The starting design is a nanobody modeled against a thioesterase superfamily protein from Sphingomonadales. The structures and outcomes here are all computed, so read every effect on binding as a prediction.

Target sequence: MKDFSLPLTATAESIDELGHVNNAVWVQWIQQVATGHWDAVAPESHKQAYIWVVVRHEIDYLRALGPGETVIARTWVADKPQGARFDRFMEFTGQDGKVHVRARTVWALLDKASGRPLRVTDAIVAPFAE

Starting nanobody, numbered sequentially along its chain: QVQLVESGGGLVQAGGSLRLSCAASGYVSNILSYGWFRQAPGKEREGVAAMSANIDLRLYADSVKGRFTISRDKGKNTVYLQMDSLKPEDTATYYCAAVERTSSGRLVLHWGQGTQVTVSS

Here is the predicted structure of the unmutated complex.
């Protein structure tokens, strides 16, 4: 499935001294949802052969999130990879429909055994498109 | 409209187990995901577990990993939270939540009324 969503709420440990979700926590959520998607859709042979590493996060912090407030994470991947790289997009929206955080994450595909970059093939992309 | 009803709460001794249920009814065909949340007296609501309705993606709060399991009935209208190795700090009102995609494309979060879990030492 190319596009899916999950509800998330800050824990007390996620709140900084300003009373809002710490900016680093948004990165943790981005990575947890992305790796969860891979783990849920990828064949076991792919999980044994490949790893993904983050090359770049581009994150817009548009609205603060307070303790006990809930957002819906929505994520999808780009239509096509570029070489060894594959973009993932994520938006976190509040119950009023407004976007709190928007992100683009560039993932790179590596061969698990050698650590070398690998081209993202159609076979690797296919589980994300289903 | 989507309605969510939790059940299965109660009093249990530390180390024990409970299984919470959340029955979804109404227009359930556009539910994308479910979550379990909890709120102890004097504290803010916090997420416990979440799962996609469509793929096997599940997320857990660190405090419950390895002890709690979120799951669904194959009939697709009931979500469960299996709670093992319960601790007094798990005492809270537990809420089921569901994310619906409306016909306009908006994402709406629905909440149940909650069920009390009390873990005695």
């Amino acid at each position: 499935m190319k596009d899916f969503s999950l509800p998330l709420t800050a824990t007390a440990e996620s709140i900084d001294e300003l009373g809002h979700v710490n900016n680093a926590v948004w990165v943790q959520w981005i990575q947890q949802v992305a790796t969860g998607h891979w783990d849920a859709v990828a064949p076991e042979s792919h999980k044994q052969a490949y790893i993904w590493v983050v090359v770049r996060h581009e994150i817009d912090y548009l609205r603060a999130l307070g303790p006990g407030e809930t957002v819906i994470a929505r994520t999808w991947v780009a239509d096509k990879p570029q070489g060894a790289r594959f973009d993932r997009f994520m938006e976190f929206t509040g119950q009023d429909g407004k976007v709190h955080v928007r992100a683009r994450t560039v993932w790179a595909l590596l061969d698990k055994a050698s650590g070398r970059p690998l081209r993202v093939t159609d076979a690797i992309v296919a589980p994300f498109a289903e | 409209q989507v309605q969510l009803v939790e059940s299965g709460g109660g009093l249990v001794q530390a180390g024990g187990s409970l299984r919470l249920s959340c029955a979804a009814s109404g227009y359930v065909s556009n539910i994308l995901s479910y979550g379990w949340f909890r709120q102890a007296p004097g504290k803010e609501r916090e997420g416990v577990a979440a799962m996609s309705a469509n793929i096997d993606l599940r997320l857990y709060a660190d405090s419950v990993k390895g002890r709690f399991t979120i799951s669904r009935d194959k009939g697709k209208n009931t979500v469960y939270l299996q709670m093992d190795s319960l601790k007094p700090e798990d005492t809270a009102t537990y809420y089921c939540a569901a994310v619906e995609r409306t016909s306009s494309g908006r994402l709406v979060l629905h909440w149940g009324q909650g069920t009390q879990v009390t873990v005695s030492s």

The nanobody lies across the target's N-terminal strand, where its CDR1 residue Ser33 hydrogen-bonds to the backbone of Ser5. In CDR2, Ile55 and Leu57 reach between that strand and the target helix bearing Gly36, His37, Ala40 and Val41. In CDR3, Val99, Leu107 and Leu109 cover the target's Pro7, Ile72 and Thr70. This design is our first reference, and a candidate replaces the reference only by improving on it.

Is binding lost with Ile55Val/Leu57Ile? Yes, predicted binding declines. The shorter Val55 keeps the target's Val41 but gives up Phe4 and Ala40, while Ile57 loses Leu6. Together, these changes seem to thin the hydrophobic packing between strand and helix.

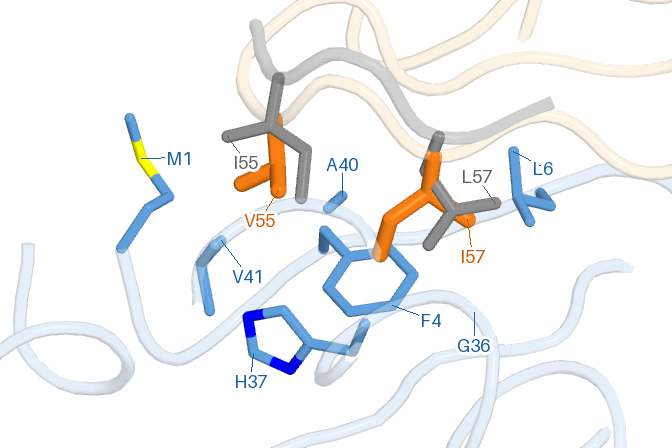
Leu57Ile and Ile55Val near the target's Phe4, Leu6, Ala40 and Val41, with old side chains gray, new ones orange and target residues blue. Here and below, any dashes link polar atoms that lie close in one sampled model; the text follows the consensus of the predictions, so the two can differ.

Does Val99Tyr/Arg101Lys compromise recognition of the target? Yes, severely: the model finds no reliable pose. Val99 sits against the target's Pro7 and Ile72, where tyrosine may be too bulky. Lysine, meanwhile, keeps a positive charge at a position close to the target's Arg74.

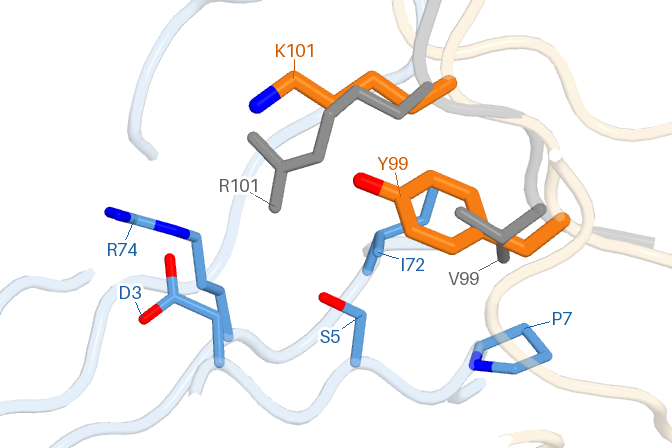
Val99Tyr and Arg101Lys with the target's Pro7, Ile72 and Arg74.

Would you expect Met51Leu/Leu109Tyr to loosen this binder's hold on the target? Yes, the predicted hold loosens greatly, and its placement becomes uncertain. Met51 only grazes the target's Leu6, whereas Leu109 rests on Thr70 and Gln95. An aromatic ring might crowd that patch, though either change could be responsible.

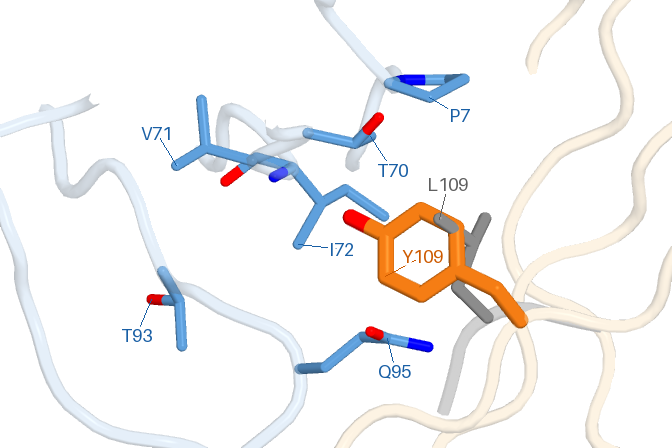
Leu109Tyr beside the target's Thr70, Ile72 and Gln95.

Is binding lost with Ser52Ile/Leu109Ser? Yes, predicted binding falls steeply, with no dependable pose. Serine at 109 would offer the target's Thr70 and Gln95 little to pack against. Isoleucine at 52 adds bulk where a small serine just brushes the target's Leu6.

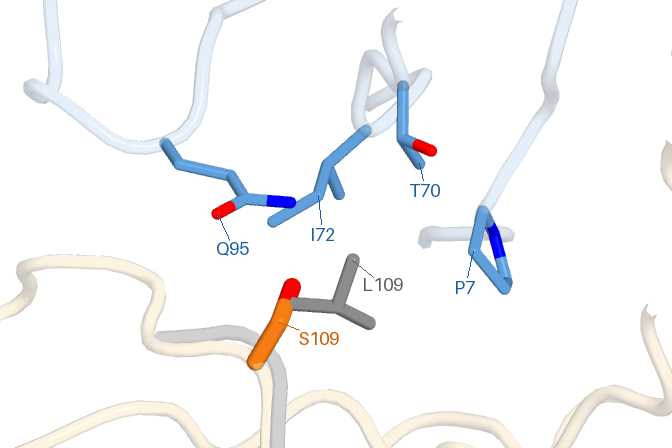
Leu109Ser, laid onto the reference pose, near the target's Thr70 and Gln95.

Does Ser52Gly/Asp56Val/Leu57Phe/Arg106Tyr compromise recognition? Yes, predicted recognition is badly compromised. Phe57 trades the target's His37 for Ala40, Val56 still only skims Ala40, and Gly52 and Tyr106 make no lasting contact. Leu109 gains the target's Ile72, but Ile55 loses Val41 and Leu59 loses Leu6, perhaps because the larger ring displaces its neighbors.

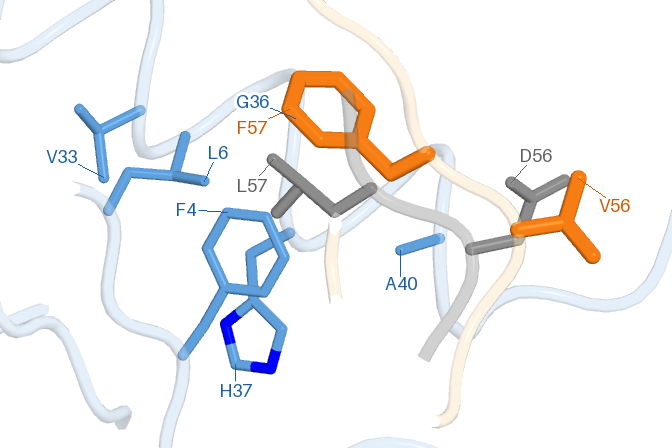
Leu57Phe and Asp56Val with the target's Phe4, Leu6, His37 and Ala40.

Would you expect Leu32Met/Ser33Gly/Ala50Lys/Arg101Glu to loosen the hold? Yes, it loosens in the model, and the nanobody docks differently. Gly33 lacks the hydroxyl that can bond to the target's Ser5 backbone. Position 50 leaves the target's Pro7 and, as lysine, hydrogen-bonds to Gln31, while Met32 meets the target's Val55. Glu101 finds no stable partner, so reversing that charge brings no visible reward.

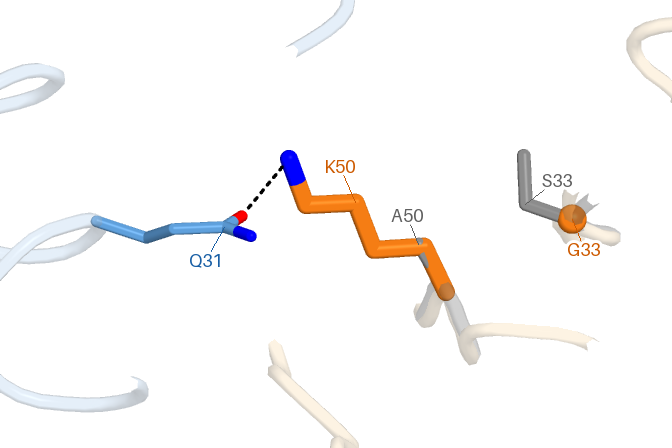
Ala50Lys and Ser33Gly with the target's Gln31, the old binder laid onto the new pose.

Is binding lost with Asp56Pro/Leu57Ile? No, predicted binding is gained, and this candidate becomes the reference. Asp56 hardly reaches the target's Ala40, but Pro56 packs against it. Ile57 holds Phe4, Leu6 and Gly36 while releasing His37, and Ile55 lets go of Ala40 and Val41. Proline plausibly helps by stiffening the loop and facing the helix with a nonpolar ring instead of a charge, though it is not tested alone.

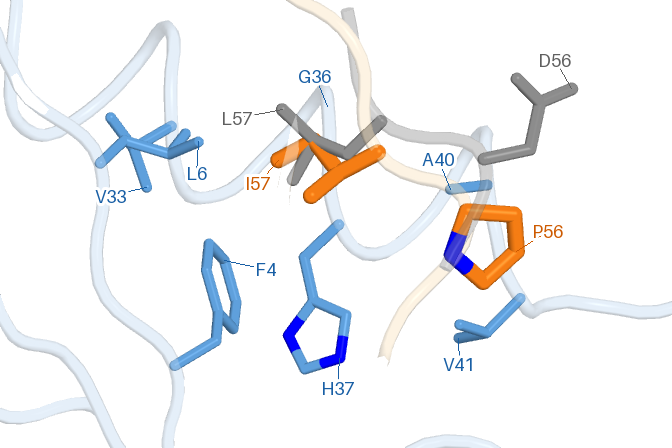
Leu57Ile and Asp56Pro with the target's Phe4, Leu6, Gly36 and Ala40.

Does Gly35Phe/Ile57Leu/Leu107Tyr/Leu109Ile compromise recognition? Yes, drastically, leaving no credible modeled pose. Phenylalanine replaces a glycine at the edge of the target's Pro7, and tyrosine replaces a leucine lying on Ile72 and Arg74. Either ring could overfill its space, but the reshaping at 57 and 109 prevents a firm verdict.

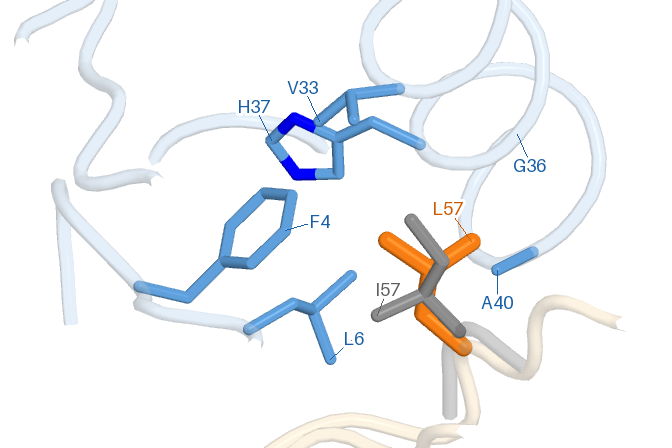
Ile57Leu, laid onto the reference pose, near the target's Phe4, Leu6 and Gly36.

Would you expect Ser52Gly/Ile55Arg to loosen the hold? Yes, the predicted hold is much looser. Arg55 hydrogen-bonds to the backbone of the target's Met1 and Glu130 but abandons Phe4, and Gly52 loses serine's faint contact with Phe4 and Leu6. Bonds to flexible chain ends may be a poor exchange for hydrophobic packing.

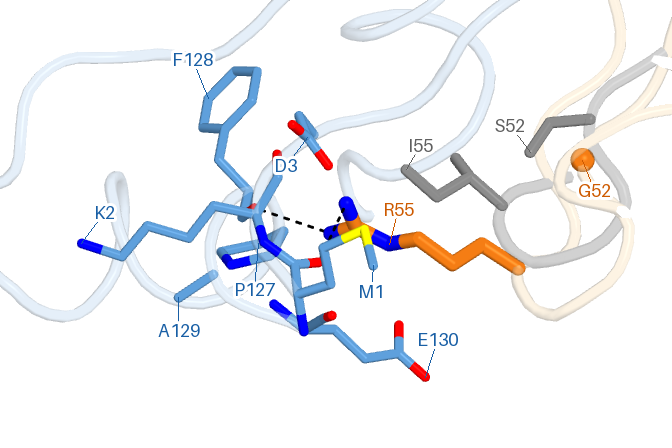
Ile55Arg and Ser52Gly with the target's Met1, Asp3 and Glu130.

Is binding lost with Ser52Ile/Leu59Thr? Yes, predicted binding drops sharply, and no pose is convincing. Leu59 covers the target's Leu6, which a shorter, more polar threonine may fail to do. Isoleucine at 52 also accompanies a second collapse, suggesting limited room there.

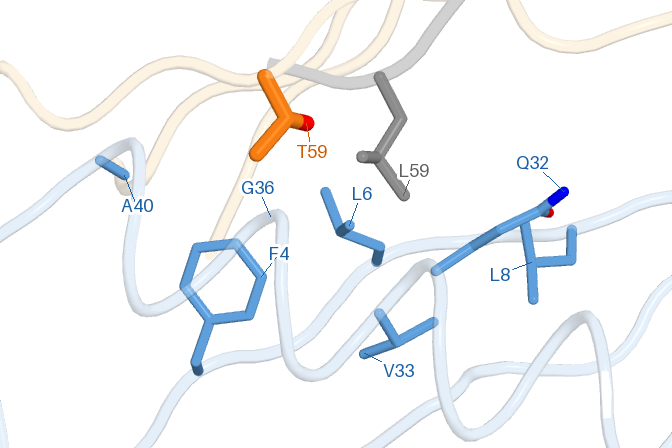
Leu59Thr near the target's Leu6, Gln32 and Val33.

Does Leu32Ile/Ile55Val compromise recognition? No, predicted recognition improves, and both changes join the reference. Ile32 still lies on the target's Ser5 and Val55 on Phe4, while Pro56 now reaches Val41. Val55 was part of a weaker candidate earlier, so its value may depend on having proline next door to cover the helix.

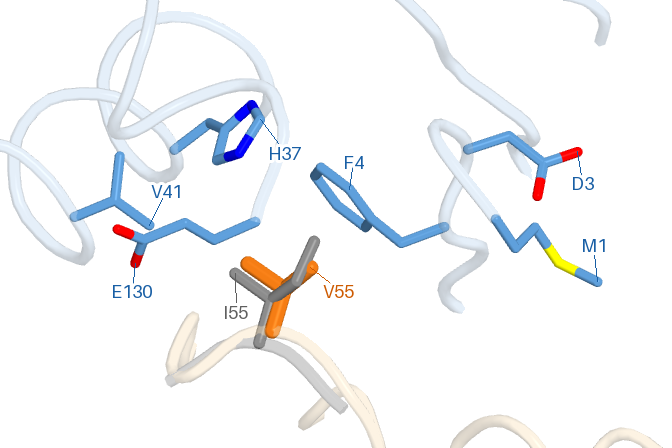
Ile55Val beside the target's Phe4, His37 and Val41.

Would you expect Ser33Leu/Arg101Leu to loosen the hold? Yes, greatly, and the model cannot place the nanobody with confidence. In this reference, Ser33 bonds to the target's Ser5 backbone, and Arg101 touches Met1 and forms a salt bridge with Asp3. Leucine side chains can supply neither polar link, which may outweigh any relief from repulsion by Arg74.

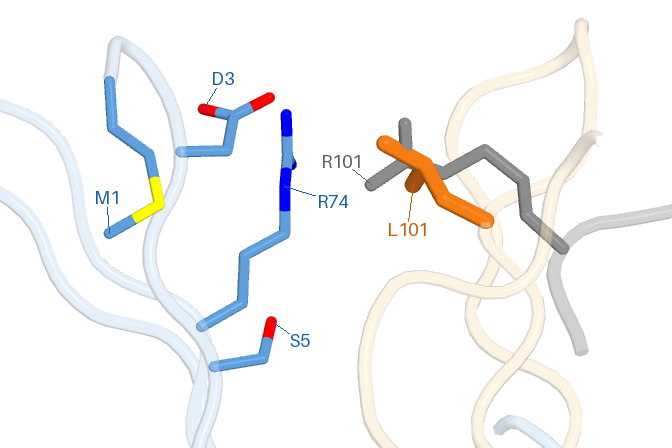
Arg101Leu among the target's Met1, Asp3, Ser5 and Arg74.

Is binding lost with Ser52Asn/Leu109Tyr? Yes, predicted binding declines heavily, without a trustworthy pose. Ser52 now nestles against the target's Phe4, and Leu109 remains on Thr70 and Gln95. Both replacements are larger, so crowding is plausible at either site.

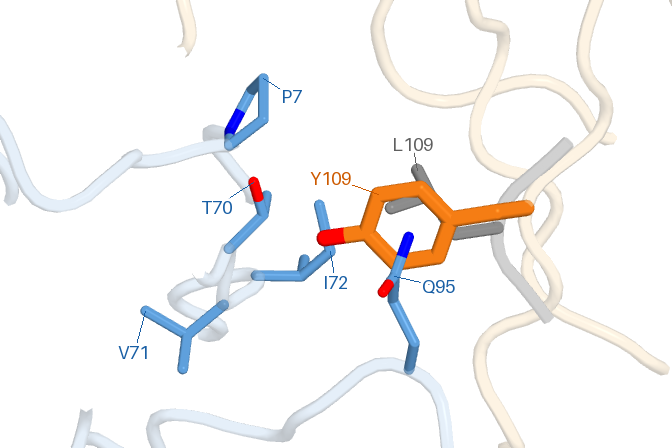
Leu109Tyr with the target's Pro7, Thr70 and Gln95.

Does Ile32Arg/Val55Ile/Ile57Leu/Val108Arg compromise recognition? Yes, predicted recognition suffers. Arg32 gains a salt bridge and a backbone hydrogen bond with the target's Asp3, Ile55 adds Val41, Leu57 keeps the same partners, and Arg108 stays peripheral. However, Ala50 loses the target's Leu6, Ser52 loses Phe4 and Pro56 loses Val41. The new polar bonds apparently do not repay that lost packing.

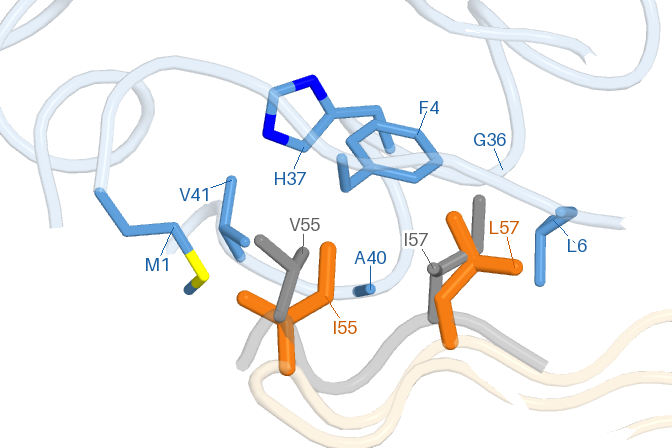
Ile57Leu and Val55Ile near the target's Phe4, Leu6, His37 and Val41.

Would you expect Tyr34Phe/Ala53Thr/Val99Ile/Ser103Lys to loosen the hold? No, the predicted hold tightens, making this the reference. Ile99 keeps the target's Pro7 and Ile72 and adds Ser5 and Leu6. The nanobody's Glu44 picks up Gly68, though Ile32 slips off Ser5. Phe34 remains marginal, and Thr53 and Lys103 make no consistent contact. Isoleucine's extra carbon is therefore the likeliest contributor, although the four changes arrive together.

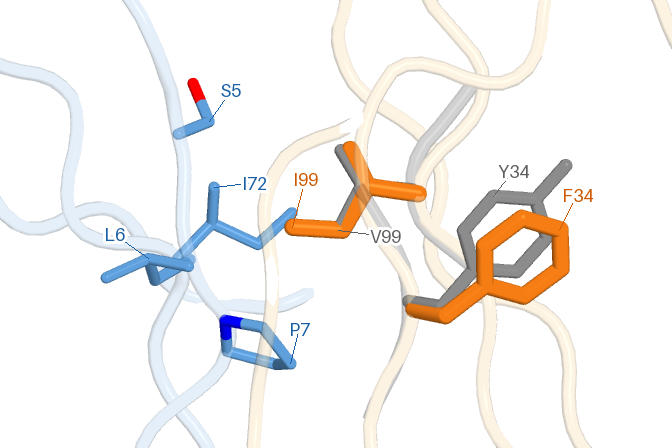
Val99Ile and Tyr34Phe with the target's Ser5, Leu6, Pro7 and Ile72.

Is binding lost with Asn54Leu/Arg101Lys? No, predicted binding is roughly preserved, and the reference stays. Leu54 loses asparagine's hydrogen bond to the target's Asp3 backbone, and Lys101 loses the salt bridge to Asp3, along with the close approach to Arg74. The Asp3 links thus look dispensable here, which also points to Tyr99 in the earlier Val99Tyr/Arg101Lys collapse.

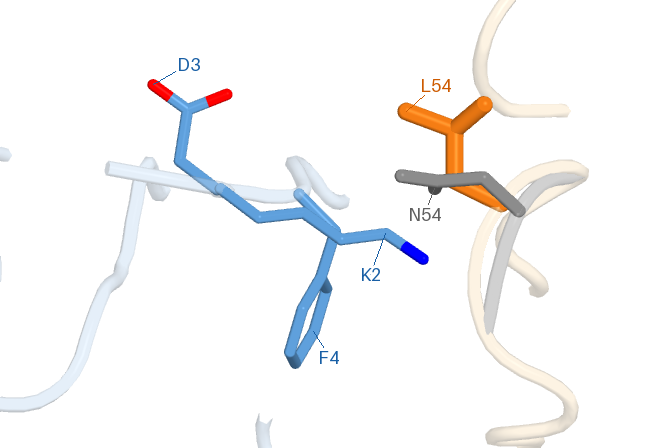
Asn54Leu near the target's Lys2, Asp3 and Phe4.

The best design therefore carries Leu32Ile/Tyr34Phe/Ala53Thr/Ile55Val/Asp56Pro/Leu57Ile/Val99Ile/Ser103Lys. It has a confidently modeled interface and is predicted to bind far better than the start.

Final sequence: QVQLVESGGGLVQAGGSLRLSCAASGYVSNIISFGWFRQAPGKEREGVAAMSTNVPIRLYADSVKGRFTISRDKGKNTVYLQMDSLKPEDTATYYCAAIERTKSGRLVLHWGQGTQVTVSS

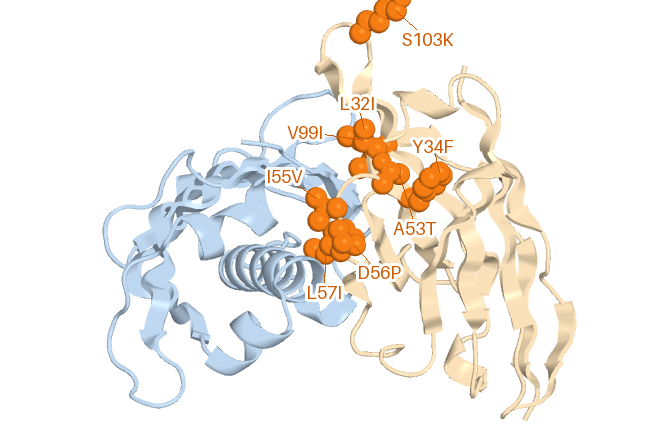
The whole final complex, with the target pale blue, the binder pale orange and side chains that differ from the start as orange spheres.

For this target, the predictions favor close, mostly nonpolar packing along the strand from Phe4 to Pro7, with the binder's Ser33 bonded to the Ser5 backbone. In CDR2, they favor small residues at 50 and 52, with serine at the latter, and compact aliphatic side chains at 55, 57 and 59 over the target's Phe4 and Leu6. Proline at 56 suits the helix at Ala40 and Val41. In CDR3, they favor isoleucine at 99 across the target's Pro7 and Ile72, with leucines at 107 and 109 covering Ile72 and Thr70. The framework's Phe37 and Trp111 complete the patch around the target's Thr70.

The predictions argue against aromatic rings at binder positions 35, 57, 99, 107 and 109, against replacing Ser33 or Ser52, and against trading packing for polar bonds at the target's chain ends. Because every candidate combines changes, these preferences are inferences from the overall pattern.